Student: What is the target?

Tutor: Dihydroneopterin aldolase from Betaproteobacteria, an enzyme of folate synthesis.

Student: Here is the target sequence: MTALLDPRLSDCRRIFLQEFSLEASIGFHDFEKEARQRILVSVELFVPKQVSSSTRDDVQDVVDYDFIRMGVHKLTHSRHYNLQETLIDDIVRLCFEPQGVRAVRVTTQKPDVYPDCQTVGIEVFEWRPS

And the starting minibinder, of 74 residues: RSLRELLRELDELLAQMDPEIQRRFIRKIRRRIREKKRANGGKPLSEEELAAIMAFFVGYMKYWLKQEARLERQ

Backbone model:
Amino acid sequence: MTALLDPRLSDCRRIFLQEFSLEASIGFHDFEKEARQRILVSVELFVPKQVSSSTRDDVQDVVDYDFIRMGVHKLTHSRHYNLQETLIDDIVRLCFEPQGVRAVRVTTQKPDVYPDCQTVGIEVFEWRPS
Amino acid sequence: RSLRELLRELDELLAQMDPEIQRRFIRKIRRRIREKKRANGGKPLSEEELAAIMAFFVGYMKYWLKQEARLERQ
């Protein structure tokens, strides 16, 4: 949310998936290797308005939410991830596959662990690599 | 493991916990069931779906109790 106040992003639209829920094989503890758990994935893409807008109203000119959803689903079902950090790095790489994405913020959460927390997780913000 | 066996293990693990921790685990389990029902279009969960959820929580709760015992020895 506050990222649109950054001058380097002030000409961008924020395109997002909030708390996309899926079951994943993730974590290095034995119980995490033996059973899938619910995780939440949030993705924010920052795309310059001239790239994300279509004066022709053409679907090819906009970022495809389903590309991200399907890619995250594929990542989490392709292997076991020992660390959320490894998964989040792979999601960041996925988010930069479409042209025009200038920056991303990605959050992953494990809502079912730690009875004294609503959720736990990690978050990164990344600029498109040079 | 059958759902019946998993529910028995769950009850035994909860009984080893302080009441506040019991309530917090029960809240998380209920939330997970509710969210799975929503993902399924509001339909009741099958025994297989419930067993999968219970297997994760039984595993985590065993881990939680081991961590609690380990910290008490420190």

What is the site like?

Tutor: It combines strands, loops and a little helix, mixing charged and hydrophobic side chains. The binder faces it with its second and third helices. All structures and binding outcomes here are computed predictions, with no assay behind them.

Student: What happens with serine in place of Glu35, in the binder's second helix, and tyrosine in place of Phe57, in its third?

Tutor: Predicted affinity is lower. Serine trades a salt bridge to target Arg38 for a hydrogen bond, while tyrosine bonds to the backbone of target Asp112, where phenylalanine simply rested. Losing the charge pair may matter, but either mutation could be responsible.

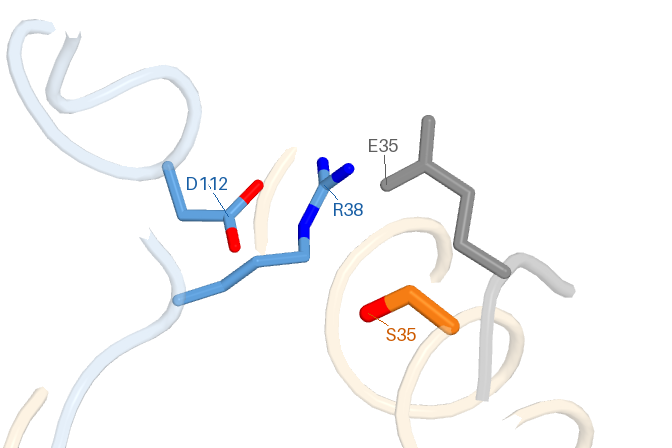
Serine in place of Glu35 near target Arg38 and Asp112, with the old side chain gray, the new one orange and target residues blue. Only one of the repeated predictions is pictured each time, with dashes for its possible hydrogen bonds; the text follows the consensus of the predictions, so the two can differ.

Student: And phenylalanine in place of Arg24 with glutamine in place of Lys36, both in the second helix?

Tutor: The design is predicted to bind far worse. Arg24 lay against target Pro115 and Asp116, and Lys36 paired with target Glu23. No reliable binding arrangement emerges now, perhaps because positive charges facing acidic residues are gone.

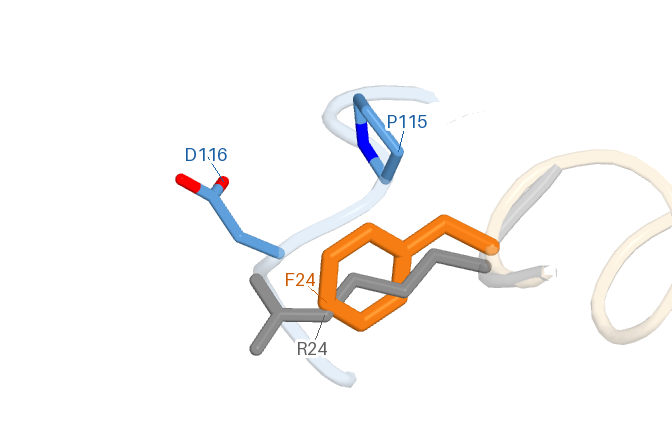
Phenylalanine in place of Arg24, with target Pro115 and Asp116.

Student: What about arginine in place of Lys36 and, in the third helix, leucine in place of Phe56?

Tutor: The modelled interface improves, and this becomes the working design. Arginine only grazes target Glu23 here. Leucine keeps target Phe31 and Gln37 but releases Ala35 and Val113, while binder Tyr60 gains a hydrogen bond to target Glu32. The smaller side chain may let the helix settle differently.

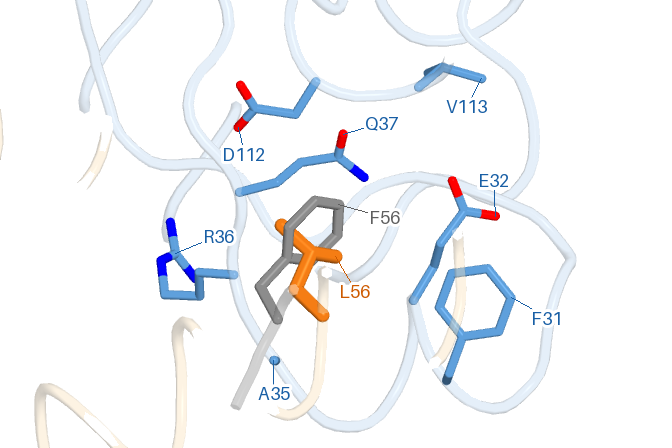
Leucine in place of Phe56, with target Phe31, Gln37 and neighbors.

Student: Suppose we put histidine in place of Arg31, in the second helix, and phenylalanine in place of Leu56.

Tutor: Predicted affinity is much lower. Arginine bonded to target Asp112 and the Pro111 backbone; histidine reaches target Arg38 instead. Phenylalanine regains its old contacts, but binder Tyr60 loses hydrogen bonds to target Glu32 and Gln37. That fits a preference for leucine without isolating it.

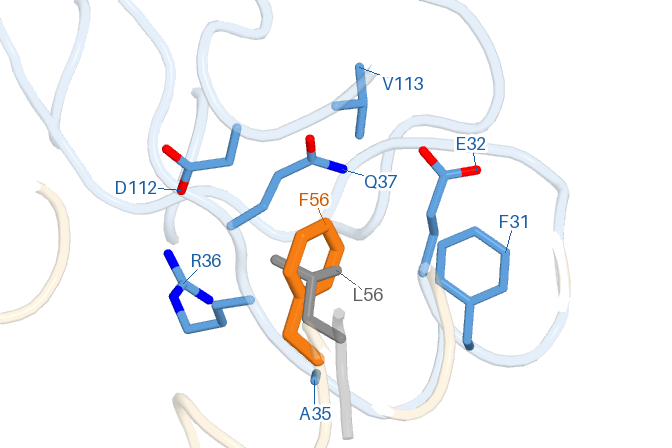
Phenylalanine in place of Leu56, with target Phe31, Glu32, Gln37 and neighbors.

Student: How about aspartate in place of Arg31 and phenylalanine in place of Glu35?

Tutor: This pair is predicted to boost binding and is carried forward. Aspartate makes no lasting contact, and both residues give up salt bridges. However, phenylalanine spreads across target Ser21, Leu22, Glu23 and Arg38. Even charged side chains have hydrocarbon stems that a ring can cover, which may outweigh the losses.

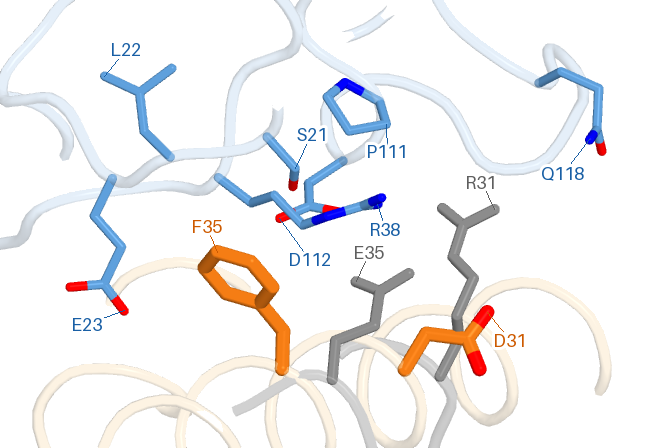
Aspartate in place of Arg31 and phenylalanine in place of Glu35, with target Ser21, Leu22, Glu23, Arg38 and neighbors.

Student: Next, methionine in place of Phe25, in the second helix, and lysine in place of Tyr60, in the third?

Tutor: The modelled interface deteriorates sharply. Methionine still meets target Pro115. Lysine retains target Phe31, Asp112 and a bond to Gln37, but loses tyrosine's contacts with Glu32 and Val113. A flexible chain probably fills this space less well than a ring.

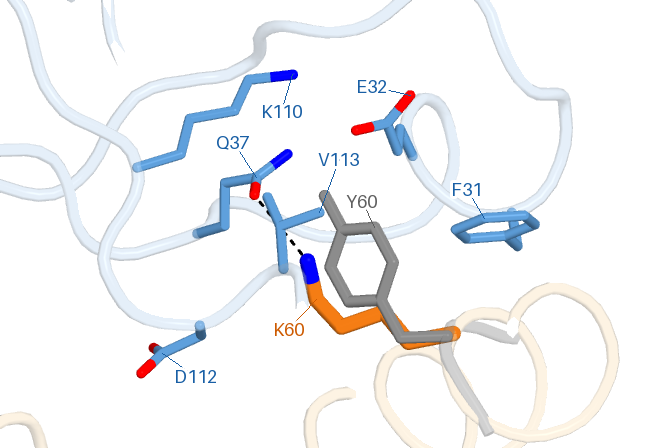
Lysine in place of Tyr60, with target Phe31, Glu32, Gln37, Val113 and neighbors.

Student: What of leucine in place of Arg32 and proline in place of Arg36, along the second helix?

Tutor: They are predicted to be strongly deleterious, leaving no dependable model of the complex. In the working design both arginines form salt bridges with target Glu23. Neither replacement can, and proline may also disrupt the helix.

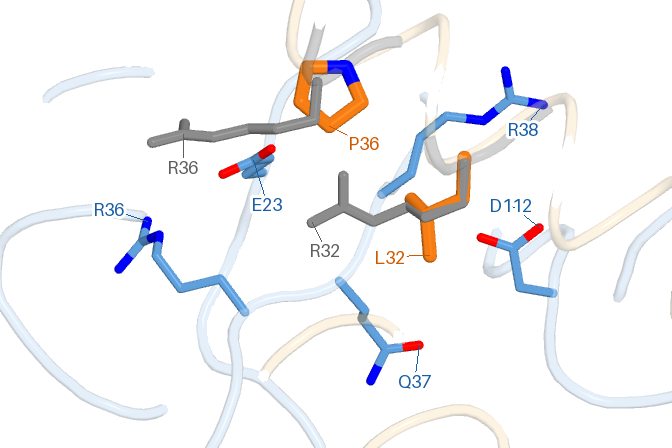
Leucine in place of Arg32 and proline in place of Arg36, with target Glu23 and neighbors.

Student: And in the third helix, glycine in place of Ala52 with phenylalanine in place of Tyr63?

Tutor: The pair is predicted to be neutral, so the working design stands. Position 52 only brushes target Ala35 either way. Phenylalanine leaves target His29 and skims Tyr114, suggesting that tyrosine's contact contributed little.

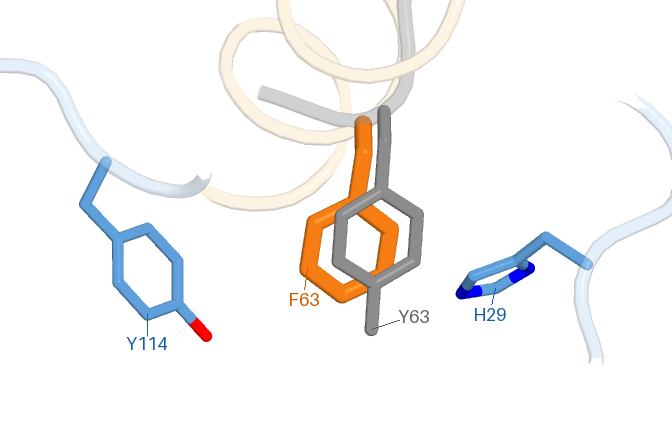
Phenylalanine in place of Tyr63, with target His29 and Tyr114.

Student: What about glutamine in place of Phe25 and arginine in place of Tyr63?

Tutor: Predicted affinity is higher, making this the working design. Glutamine stays against target Pro115. Arginine adds a hydrogen bond to target His29 and contact with Phe31, plausibly helped by its long stem and polar tip. Binder Ile21 and Arg24 also settle against target Asp116, so the credit is hard to divide.

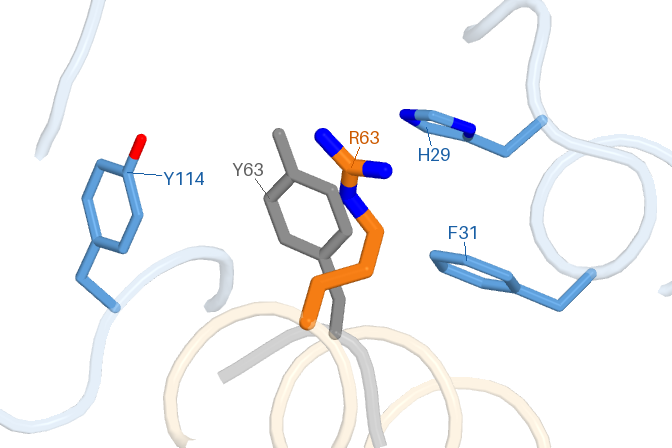
Arginine in place of Tyr63, with target His29, Phe31 and Tyr114.

Student: Then alanine in place of Leu10, in the first helix, and isoleucine in place of Leu56?

Tutor: Predicted affinity is essentially unchanged, and neither is kept. Position 10 has no lasting target contact. Isoleucine holds target Phe31 while exchanging Glu32 and Gln37 for Ala35, so a similarly sized hydrophobic residue seems acceptable.

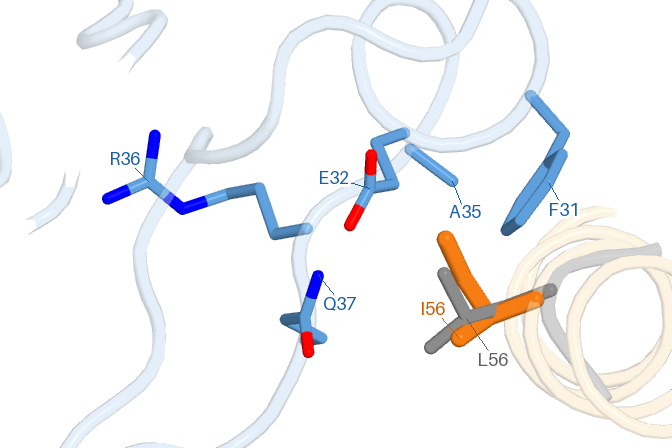
Isoleucine in place of Leu56, with target Phe31, Ala35 and neighbors.

Student: How does asparagine in place of Gln25 fare, with asparagine in place of Gln67 in the third helix?

Tutor: The design is predicted to bind worse. Asn25 adds a backbone hydrogen bond at target Pro115, but position 67 loses its faint touch on target Tyr114, and binder Lys28 loses its bond to the target's Gln118 backbone. Shorter side chains may shift the fit along this loop.

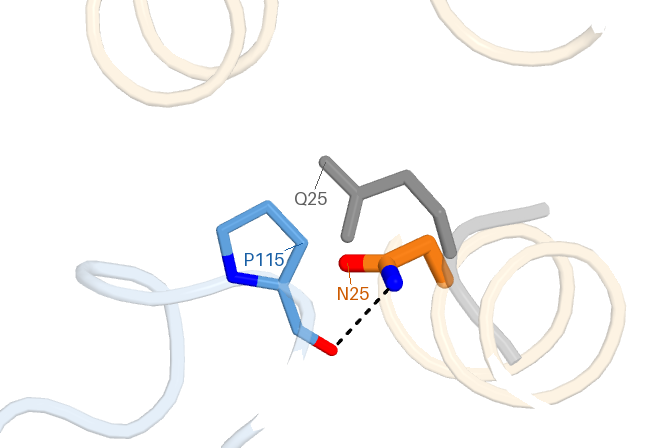
Asparagine in place of Gln25, with target Pro115.

Student: And phenylalanine in place of Gln25 with lysine in place of Arg36?

Tutor: Together they are predicted to diminish binding. Lysine preserves the salt bridge to target Glu23, and phenylalanine still touches target Pro115. Binder Ile21 and Arg24 leave target Asp116, however, hinting that glutamine seats this helix more favorably.

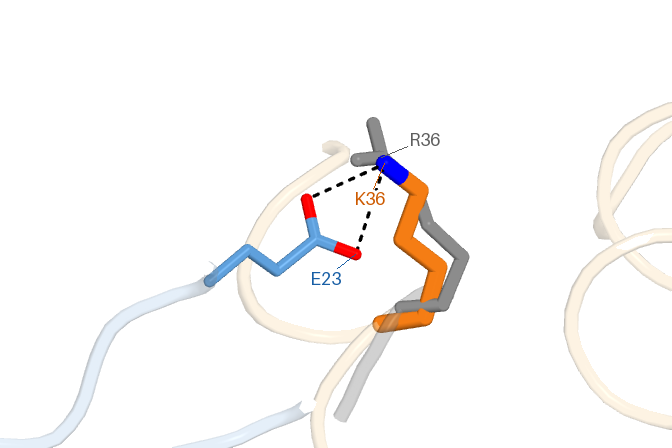
Lysine in place of Arg36, with target Glu23.

Student: What about phenylalanine in place of Ile21, in the second helix, and tyrosine in place of Phe57?

Tutor: Predicted affinity is far lower. Phe21 keeps target Pro115 and Asp116, and Tyr57 adds a hydrogen bond to target Asp112. Binder Arg24 and Tyr60 lose contact with those respective aspartates. Crowding is possible, but the contacts hardly explain so large a drop.

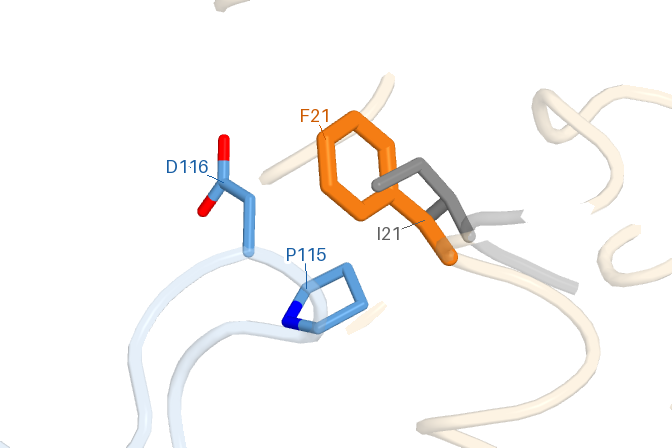
Phenylalanine in place of Ile21, with target Pro115 and Asp116.

Student: Suppose it is valine in place of Ile21, with phenylalanine in place of Tyr60.

Tutor: The modelled interface deteriorates. Valine keeps target Pro115 but falls short of Asp116. Phenylalanine covers the same surface as tyrosine, yet without the hydroxyl it cannot hydrogen-bond to target Glu32 and Gln37. Either loss could matter.

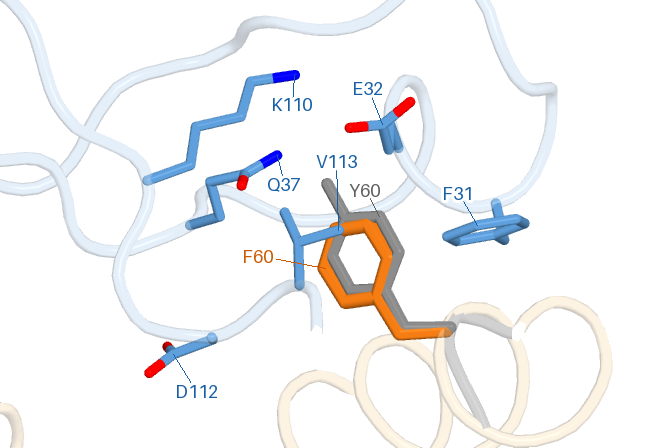
Phenylalanine in place of Tyr60, with target Glu32, Gln37 and neighbors.

Student: And lysine in place of Arg36 with histidine in place of Gly59, in the third helix?

Tutor: These are predicted to be neutral and are not carried forward. Lysine again pairs with target Glu23, suggesting that either positive residue serves. Histidine leans on target Phe31, which glycine scarcely reached, but binder Tyr60 loses some packing, possibly cancelling any gain.

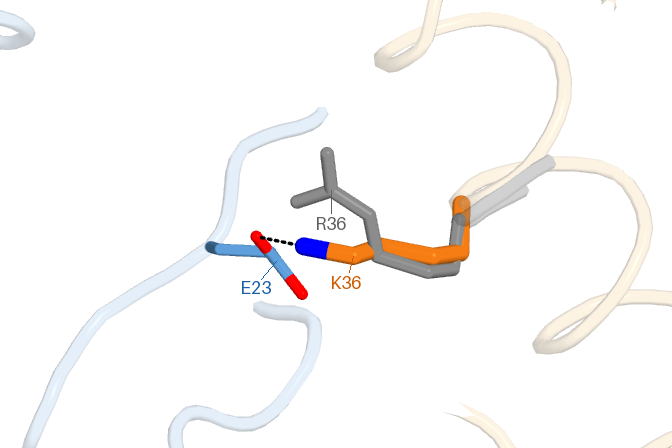
Lysine in place of Arg36, with target Glu23.

Student: What about phenylalanine in place of Ile21 with glutamine in place of Leu56?

Tutor: The design is predicted to bind much worse. Phe21 retains target Pro115 and Asp116. Glutamine replaces leucine's packing with backbone hydrogen bonds to target Phe31 and Ala35, probably poor compensation beside an aromatic ring. Still, Phe21 now features in two large drops, so it is also suspect.

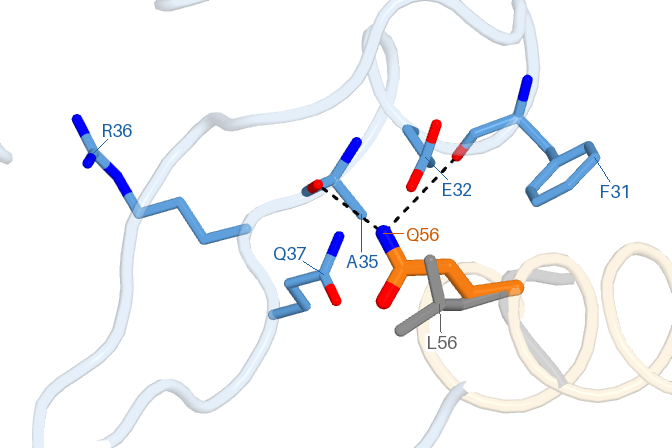
Glutamine in place of Leu56, with target Phe31, Ala35 and neighbors.

Student: In the third helix, how about aspartate in place of Ala55 and tyrosine in place of Trp64?

Tutor: They are predicted to be deleterious. Alanine made no lasting contact, while aspartate brushes target Phe31 and the like-charged Glu34. Tyrosine keeps target Pro115 and Asp116 but loses tryptophan's contact with Tyr114 and its hydrogen bond to Asp116. The larger ring may suit this loop better.

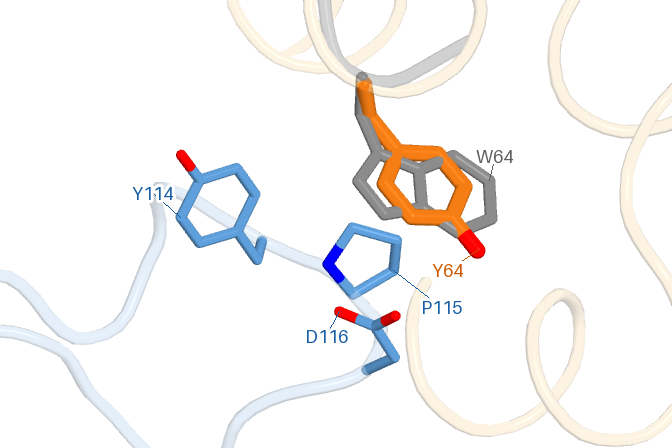
Tyrosine in place of Trp64, with target Tyr114, Pro115 and Asp116.

Student: And tyrosine in place of Arg32 with lysine in place of Arg63?

Tutor: Predicted affinity is lower. Tyrosine reaches target Gln37, Arg38 and Asp112, but reduces the Glu23 salt bridge to a hydrogen bond. Lysine still touches target His29, without arginine's hydrogen bond or its contact with Phe31. The added surface apparently does not repay these losses.

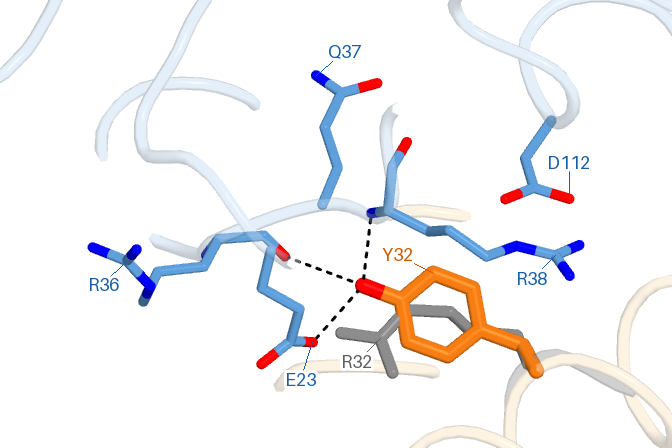
Tyrosine in place of Arg32, with target Glu23, Gln37, Arg38, Asp112 and Arg36.

Student: What happens with tyrosine in place of Phe57 and phenylalanine in place of Gly59?

Tutor: The modelled interface deteriorates greatly. Tyrosine again bonds to target Asp112. Phe59 covers target His29 and Phe31, while binder Arg63 loses Phe31, suggesting competition for space. Tyr57 accompanies a decline whenever it appears, though never alone.

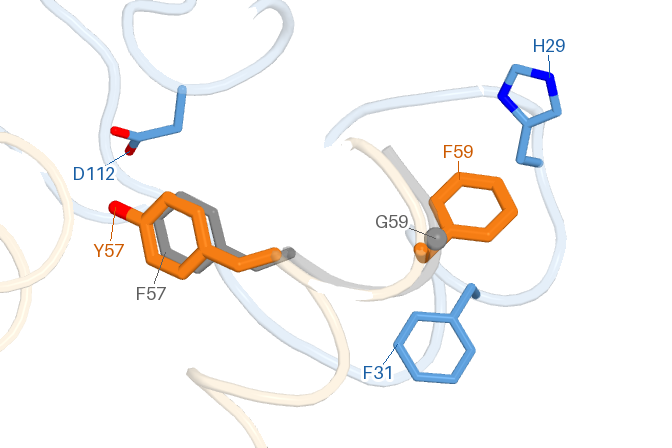
Tyrosine in place of Phe57 and phenylalanine in place of Gly59, with target His29, Phe31 and Asp112.

Student: Which design is best overall?

Tutor: The one carrying Gln25, Asp31, Phe35, Arg36, Leu56 and Arg63. It is predicted to bind far better than the start, with a confidently modelled interface.

Its sequence is: RSLRELLRELDELLAQMDPEIQRRQIRKIRDRIRFRKRANGGKPLSEEELAAIMALFVGYMKRWLKQEARLERQ

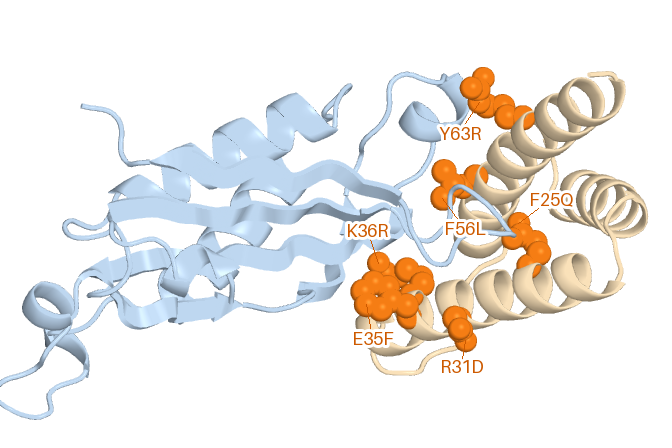
The final complex, with the target pale blue, the binder pale orange and side chains that differ from the start as orange spheres.

Student: What does this target want from a binder?

Tutor: Since mutations come in pairs, individual preferences are inferences. On the second helix, the predictions favor Arg32 and a positive residue at 36 facing target Glu23, with Phe35 covering the neighboring strands. Ile21, Arg24 and Gln25 meet the target's Pro115 and Asp116 region, while Lys28, never mutated, bonds to that loop's backbone.

On the third helix, they favor leucine or isoleucine at 56 against target Phe31, Phe57 by target Asp112, and Tyr60 with both ring and hydroxyl. Arg63 suits target His29, and Trp64 spans target Tyr114 to Asp116.

The predictions argue against removing the positive charges near target Glu23, putting proline at 36, phenylalanine at 21 or 59, or tyrosine at 57, and trading hydrophobic packing at 56 for hydrogen bonds.